The binder covered a surface of strands, helices and loops, rich in aromatic side chains and dotted with charges, on a putative nucleotidyltransferase from Ignavibacterium album. All structures and binding effects described here were computed, not measured.

Target: MITNETLNIIIKEVELLSREIFRDNLEKVILFGSYARGDFDSESDIDVAVLLNLEEAALNNYFDEISQVSTDLSLKYGIMISILLVSNKTFYTYKDVLPFYKNFIKEGKVYYGRS

Starting design, a helical minibinder: NLMEKIPEKLEEYLESDDPEEKDELFEEVIEDGVELVKSEKDQKKIKEAGKKLLKSVKDEKFQKEAKAEGLTPEEYAALEFMLELAAKIQKNQ

A model of the two together, with the target as the first chain:
Amino acid sequence: MITNETLNIIIKEVELLSREIFRDNLEKVILFGSYARGDFDSESDIDVAVLLNLEEAALNNYFDEISQVSTDLSLKYGIMISILLVSNKTFYTYKDVLPFYKNFIKEGKVYYGRS
Amino acid sequence: NLMEKIPEKLEEYLESDDPEEKDELFEEVIEDGVELVKSEKDQKKIKEAGKKLLKSVKDEKFQKEAKAEGLTPEEYAALEFMLELAAKIQKNQ
Repeated sequence: MITNETLNIIIKEVELLSREIFRDNLEKVILFGSYARGDFDSESDIDVAVLLNLEEAALNNYFDEISQVSTDLSLKYGIMISILLVSNKTFYTYKDVLPFYKNFIKEGKVYYGRS
Repeated sequence: NLMEKIPEKLEEYLESDDPEEKDELFEEVIEDGVELVKSEKDQKKIKEAGKKLLKSVKDEKFQKEAKAEGLTPEEYAALEFMLELAAKIQKNQ
């Protein structure tokens, strides 16, 4: 079980690597899932979303590289770290019923979670 | 088609006024999500995550967290399920 300090370090590493890969297309890095909610257990992944100003089809070009980042970080920290790439345009289309979240994405801020 | 049906069912879930219908719709979303995930291990994880979220809608702590984000508990559960499911699908692609 990792500490909150280690969790924050992991999220920061994902952010830094995402900045290198995506440059100006990087909008936001968000912790979600059980670690963000606080209801994680020993089988839970650390779930991190990387919101991007790219079309969904363009995300395909990055899956292998992000999979390698996820694998390398998971081995380094001894816990499964899942990195989800999210197209800002696709996300907004499917989330019309969640206008609050849409506004957070438009602000372009890095969000680490709810705690 | 891959991810199109599930958001539509989640919108139906959010729009329903019948608690029993809402539960049925969310459970259908869970089963549809499990079918999109290739690994049996990940299928089990997404099924359990979905069932936990469905139950959490009635939990006071979860409700307060949703409210702090400006969401109903159902919207929060739907968003969280969508994100967790998307992560499992991307992992296999």

Each round altered the parent, the best binder up to that point. Substituted residues were always the binder's, and their contact partners the target's.

## Round 1

The variant had phenylalanine in place of Pro7 and Leu83, and glutamate in place of Lys52. Pro7 had no lasting partner, Leu83 touched target Phe32 and Phe91, and Lys52 hydrogen-bonded to Asp39's backbone. Predicted binding was essentially unchanged, and the parent stayed. The binder shifted and both rings found hydrophobic partners, perhaps offset by lost salt bridges to target Asp45.

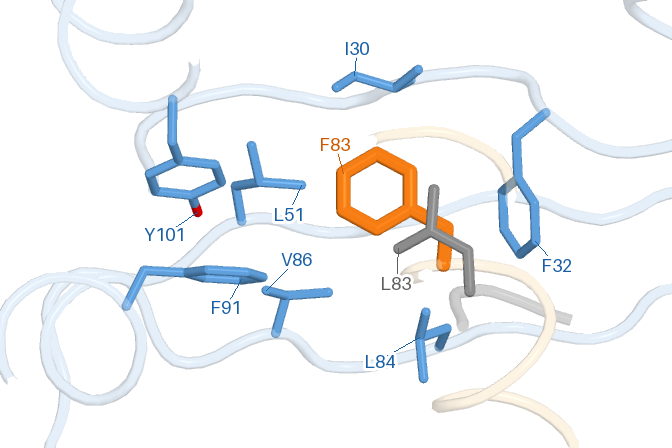
Phenylalanine in place of Leu83 near target Phe32, Leu84 and Val86, with the old side chain gray, the new orange and the target blue. Throughout, dashed lines are the polar contacts of just the one model drawn; a bond that most other predictions lack is treated as absent in the text.

## Round 2

Lysine went in place of Leu83 and Gln90. Leu83 lay against target Phe32 and Phe91, while Gln90 hydrogen-bonded to the backbone of Ile83 and Leu85. The variant was less likely to bind, by the model, and was dropped. It could not be placed reliably, possibly because charges are costly to bury.

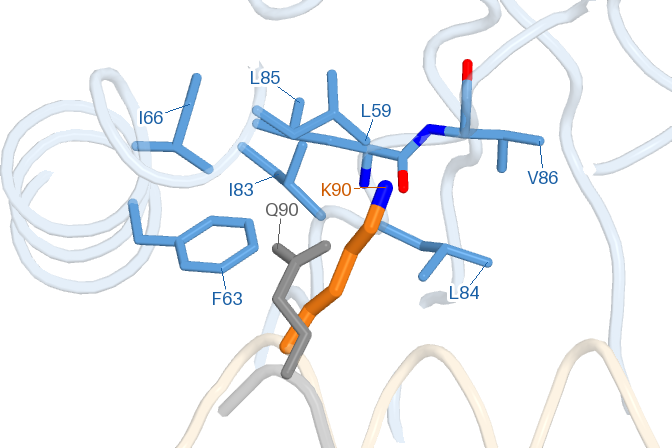
Lysine in place of Gln90, overlaid on the parent's pose, near target Phe63 and Leu85.

## Round 3

Methionine in place of Glu80 accompanied phenylalanine in place of Leu83, both in helix 5. Glu80 had bonded to target Arg37 and Gly33's backbone, and Leu83 had touched Phe32 and Phe91. Predicted binding was greatly improved, making this the parent.

The binder shifted, Met80 met target Phe32, and Phe83 settled among Ile30, Phe32, Ala49, Leu51, Leu84, Val86 and Phe91. Since round 1 had included Phe83 without benefit, the ring may have needed Met80 nearby to fill this hydrophobic pocket.

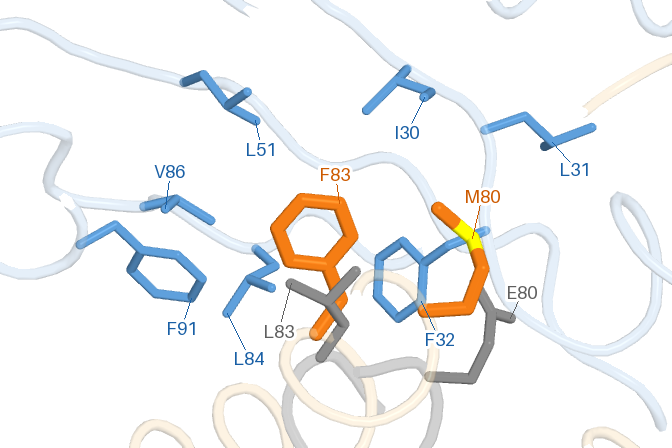
Phenylalanine in place of Leu83 and methionine in place of Glu80, with target Ile30, Phe32 and Phe91.

## Round 4

Next came isoleucine in place of Leu10, alanine in place of Lys52 and valine in place of Phe83. Leu10 grazed target Leu98, Lys52 touched Arg37 and Asp39, and Phe83 occupied the pocket. This was a far poorer predicted binder and was discarded. No dependable pose emerged; valine was probably too small for the pocket.

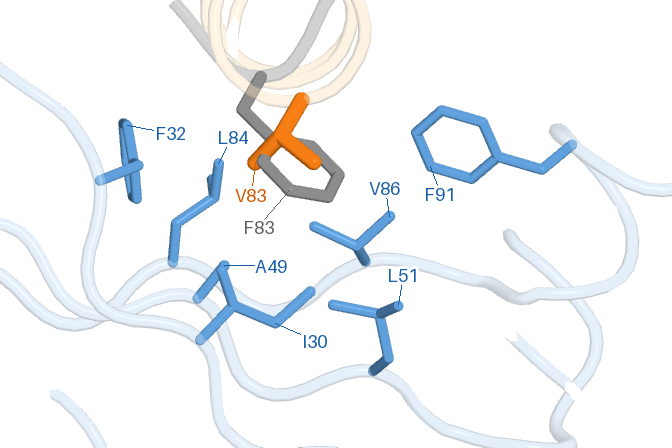
Valine in place of Phe83, with target Phe32, Leu51 and Val86.

## Round 5

The substitutions were phenylalanine in place of Pro7 and leucine in place of Ile46 and Ala87. Pro7 touched target Tyr94, Val97 and Leu98, Ala87 touched Phe32, and Ile46 had no regular partner. Predicted binding held level, so the parent remained. Phe7 reached target Phe91 and Leu87 added Asp47, Ser82 and Leu84, but new approaches between acidic residues may have cancelled any gain.

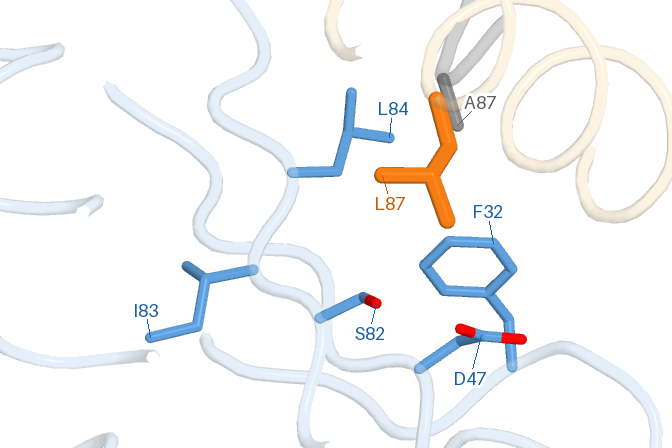
Leucine in place of Ala87, near target Phe32, Asp47 and Leu84.

## Round 6

Aspartate went in place of Glu69, which paired with target Lys28 and touched Ile30 and Phe104. Arginine went in place of Gln90, which touched Phe63, Leu84 and Leu85's backbone. The pair was predicted to diminish binding and was not kept. Asp69 retained the salt bridge but lost Ile30, while Arg90 traded Phe63 and Leu84 for a salt bridge to Glu56. Lost packing seemingly outweighed the new polar bonds.

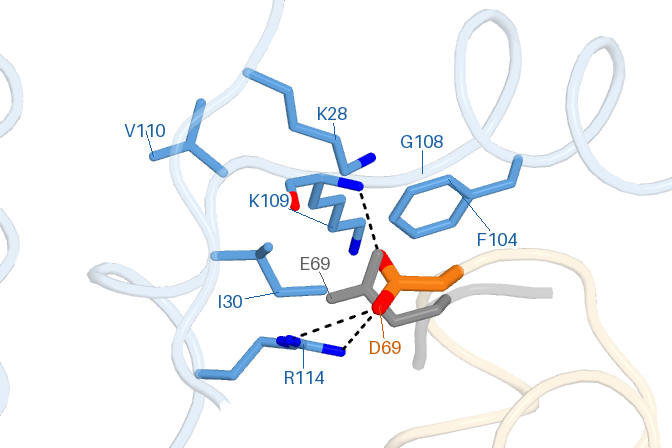
Aspartate in place of Glu69, near target Lys28, Ile30 and Lys109.

## Round 7

This round put alanine in place of Glu11 and Glu84, aspartate in place of Glu69 and isoleucine in place of Ala86. Their respective partners had included target Val97, Arg37, Lys28 and Leu84. Predicted binding was reduced, and the parent stood. Ile86 reached target Phe91, but the salt bridges to Lys28 and Arg37 both vanished, a plausible cause.

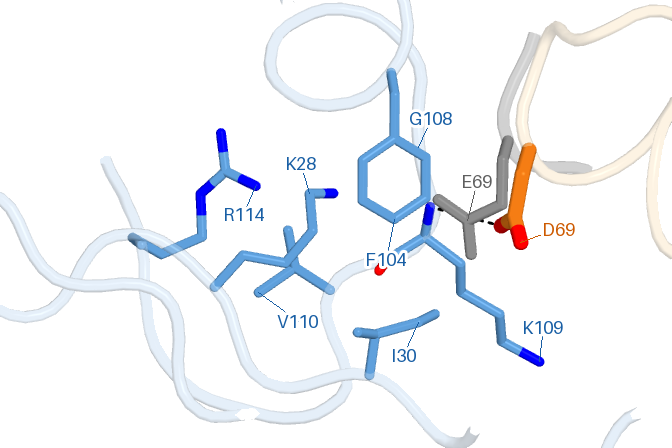
Aspartate in place of Glu69, with target Lys28 and Phe104.

## Round 8

Leucine was tried in place of Pro7 and Phe83, with valine in place of Leu79. Pro7 lay by target Tyr94, Phe83 filled the pocket, and Leu79 touched Phe100, Tyr101 and Phe104. By the model, the variant was much less likely to bind, and it was set aside. Val79 lost its partners and Leu83 kept only Phe32 and Ala49, suggesting that both were too small.

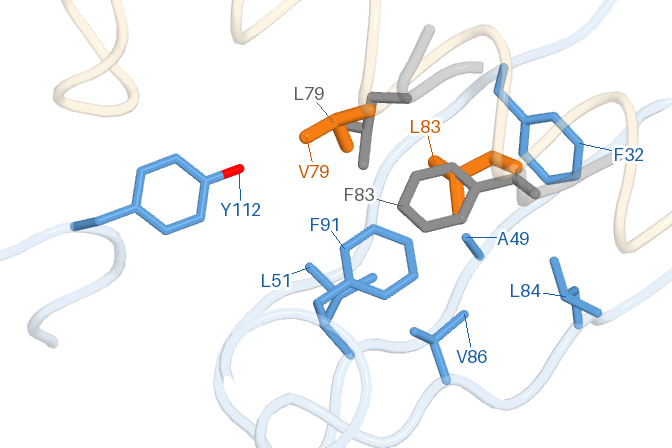
Leucine in place of Phe83 and valine in place of Leu79, with target Phe32, Ala49 and Phe91.

## Round 9

Lysine in place of Glu48 and glutamate in place of Lys52 joined leucine in place of Ala86 and Ala87. Glu48 had no stable partner, Lys52 touched target Arg37 and Asp39, and the alanines touched Leu84 and Phe32, respectively. This better predicted binder became the parent.

Lys48 formed a salt bridge with target Asp41, Leu86 reached Phe91, and Leu87 added Asp47, Ser82 and Leu84. Fuller packing and the new charge pair probably outweighed Glu52's closeness to Asp39, though no substitution was isolated.

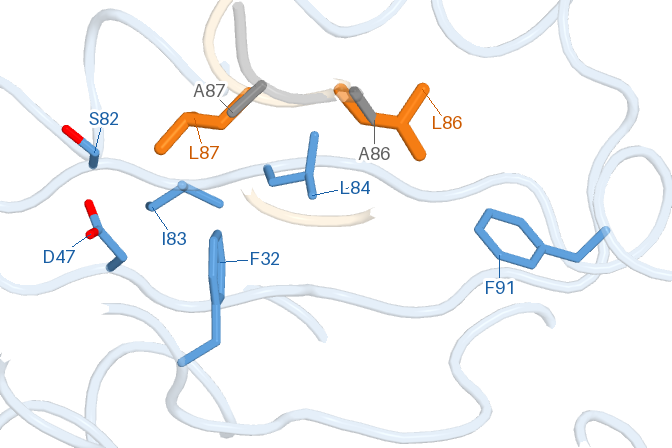
Leucine in place of Ala86 and Ala87, near target Phe32, Leu84 and Phe91.

## Round 10

The variant carried threonine in place of Glu11, leucine in place of Ala49, lysine in place of Glu69 and phenylalanine in place of Leu79. The old residues respectively touched target Val97, grazed Arg37, paired with Lys28 and nestled among Phe91, Phe100, Tyr101 and Phe104. Predicted binding was sharply reduced, leaving the parent in place. Lys69 lost the salt bridge, presumably repelled by Lys28, and Phe79 missed Phe91.

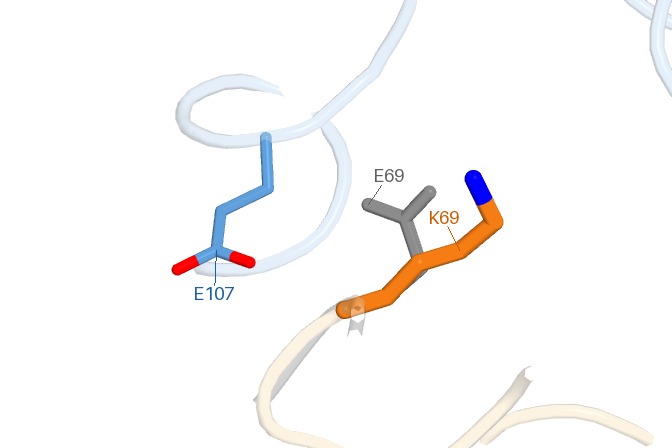
Lysine in place of Glu69 near target Glu107, with the parent overlaid on the new pose.

## Round 11

Lysine went in place of Met3, methionine in place of Glu69 and tryptophan in place of Glu75. Met3 brushed target Tyr94, Glu69 paired with Lys28, and Glu75 touched Phe100. The set was predicted to diminish binding greatly and was rejected. Trp75 gained Leu98, but Met69 kept only Phe104, again suggesting that this position needed its negative charge.

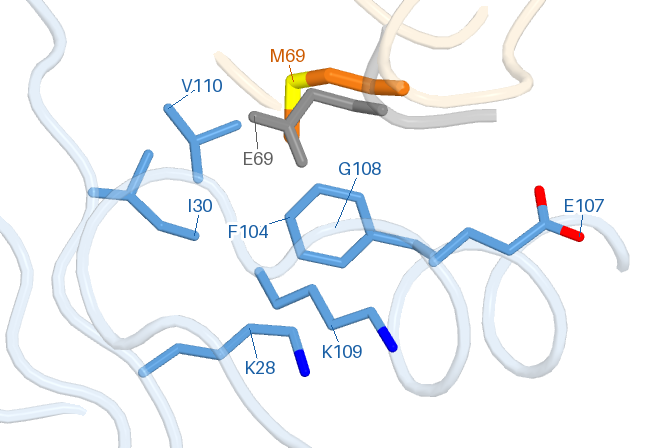
Methionine in place of Glu69, with target Lys28, Ile30 and Phe104.

## Round 12

Phenylalanine in place of Glu11, a neighbor of target Val97, came with tyrosine in place of Leu79, which sat in the aromatic cluster. The result was a much poorer predicted binder and was abandoned. The binder shifted, Phe11 met Lys95, and Tyr79 left Phe100, Tyr101 and Phe104 to hydrogen-bond with backbone around Thr93. The larger, polar ring apparently did not fit leucine's space.

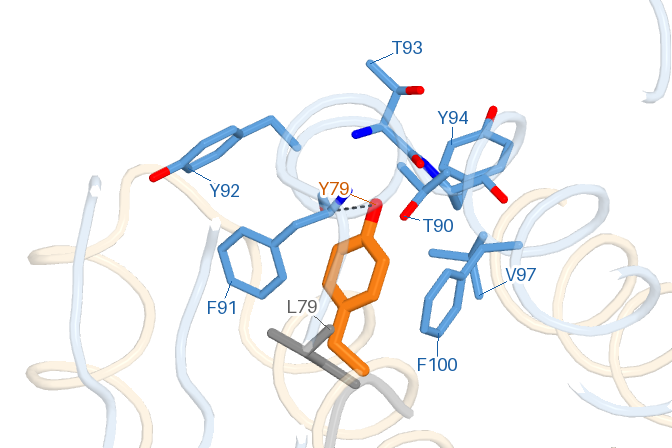
Tyrosine in place of Leu79, near target Phe91, Thr93 and Tyr94.

## Round 13

This round introduced isoleucine in place of Glu11, tyrosine in place of Phe83 and lysine in place of Gln90. These had touched target Val97, the pocket, and Phe63 and Leu84, respectively. Predicted binding was greatly reduced, so the parent was retained. In a shifted pose, Tyr83 lost Leu51 and Phe91, and Lys90 lost Phe63. A hydroxyl may have been unwelcome in so nonpolar a pocket.

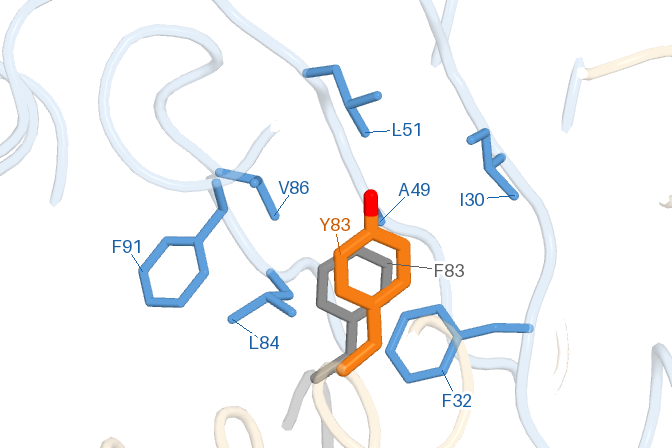
Tyrosine in place of Phe83, with target Phe32, Leu51 and Phe91.

## Round 14

The substitutions were phenylalanine in place of Pro7, leucine in place of Ile46 and glutamate in place of Asn92. Only Pro7 had lasting partners, target Tyr94 and Leu98. The variant was more likely to bind, by the model, and became the parent. Phe7 lay against Phe91 and Tyr94, while Leu46 and Glu92 made no persistent contact. The contacts did not explain the gain, as Phe7 and Leu46 had also appeared in round 5 without benefit.

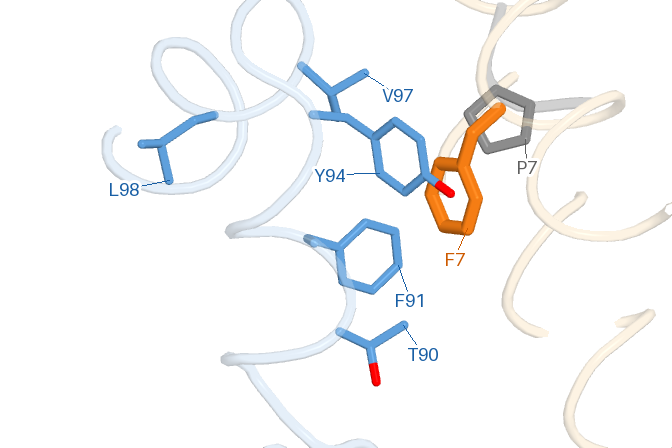
Phenylalanine in place of Pro7, near target Phe91 and Tyr94.

## Round 15

Leucine went in place of Met3, which had no regular partner, and phenylalanine in place of Leu79, which touched target Phe91, Tyr101 and Phe104. Predicted binding was much reduced, and neither was kept. Phe79 exchanged Phe91 for Phe100, and the binder's Leu71 and Met82 lost their hold on Phe100 and Phe91. The ring probably crowded its neighbors.

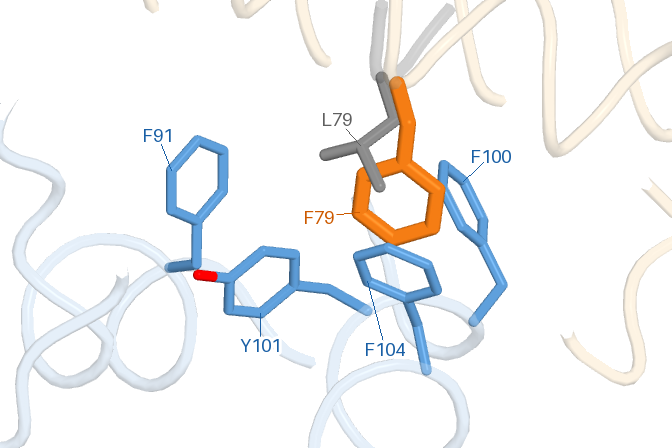
Phenylalanine in place of Leu79, among target Phe91, Phe100, Tyr101 and Phe104.

## Round 16

The variant had leucine in place of Glu52 and Gln90, phenylalanine in place of Leu53 and arginine in place of Leu79. Glu52 and Leu53 touched target Arg37, Gln90 bonded to the strand backbone, and Leu79 lay among aromatics. It was far less likely to bind, by the model, and was dropped. Its position was uncertain, but burying arginine and removing glutamine's hydrogen-bonding amide were both plausible costs.

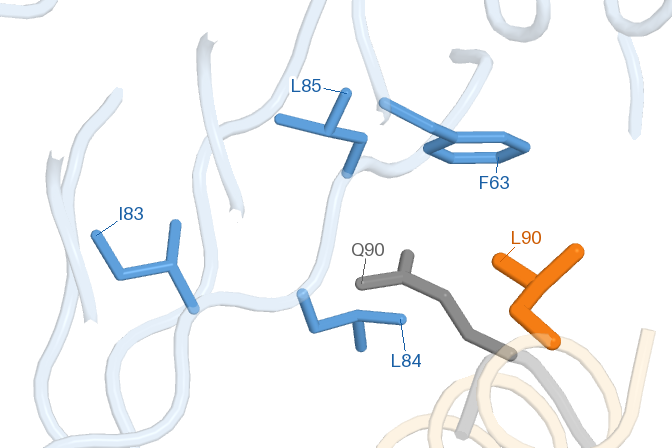
Leucine in place of Gln90, overlaid on the parent's pose, near target Phe63, Ile83 and Leu85.

## Round 17

Leucine in place of Glu4 accompanied serine in place of Phe7. Glu4 skimmed target Tyr94, and Phe7 rested on Phe91 and Tyr94. Predicted binding was about the same, and the parent stayed. Leu4 found no partner and Ser7 only brushed the target, suggesting that the ring at position 7 contributed little.

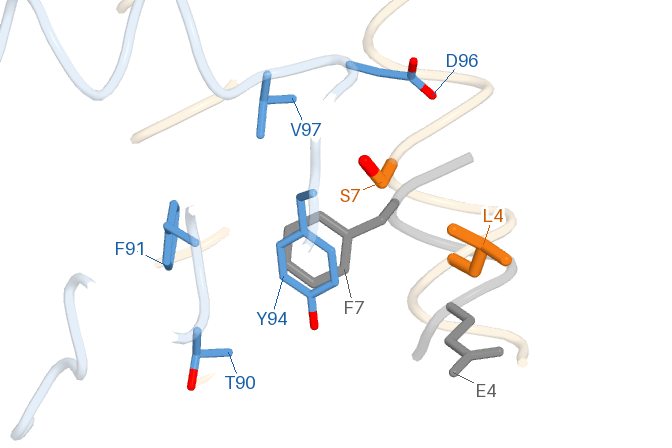
Serine in place of Phe7 and leucine in place of Glu4, with target Phe91, Tyr94 and Asp96.

## The best design and what the predictions favored

The best design, from round 14, combined the substitutions of rounds 3, 9 and 14. It was a far better predicted binder than the start, with a confidently modelled interface.

Final design: NLMEKIFEKLEEYLESDDPEEKDELFEEVIEDGVELVKSEKDQKKLKKAGKELLKSVKDEKFQKEAKAEGLTPEEYAALMFMFELLLKIQKEQ

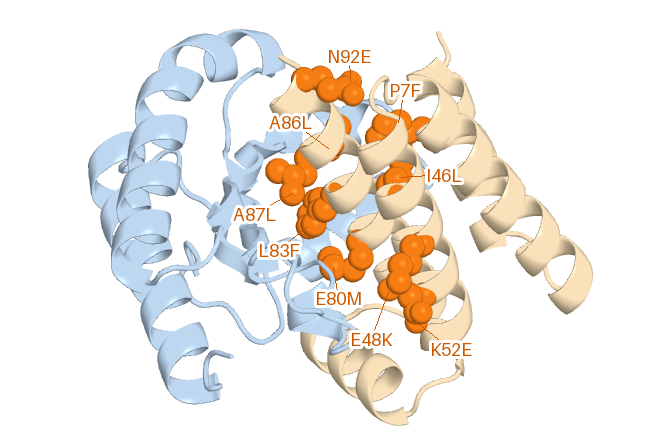
The final complex, with the target pale blue, the binder pale orange and side chains that differ from the start as orange spheres.

The predictions favored a closely fitted hydrophobic face on the binder's helix 5. Phenylalanine at 83, introduced with methionine at 80, filled the pocket around target Phe32, Leu51 and Val86. Leucine at 79 suited target Phe91, Tyr101 and Phe104, and leucines at 86 and 87 covered target Leu84. At the edges, the favored designs kept the binder's Glu69 and Glu84 paired with target Lys28 and Arg37, and its Gln90 bonded to the target's backbone. Binder position 7 appeared tolerant.

Although substitutions came in groups, the predictions argued against smaller, hydroxyl-bearing or charged side chains at binder position 83, against valine, rings or arginine at 79, and against replacing Glu69 or Gln90.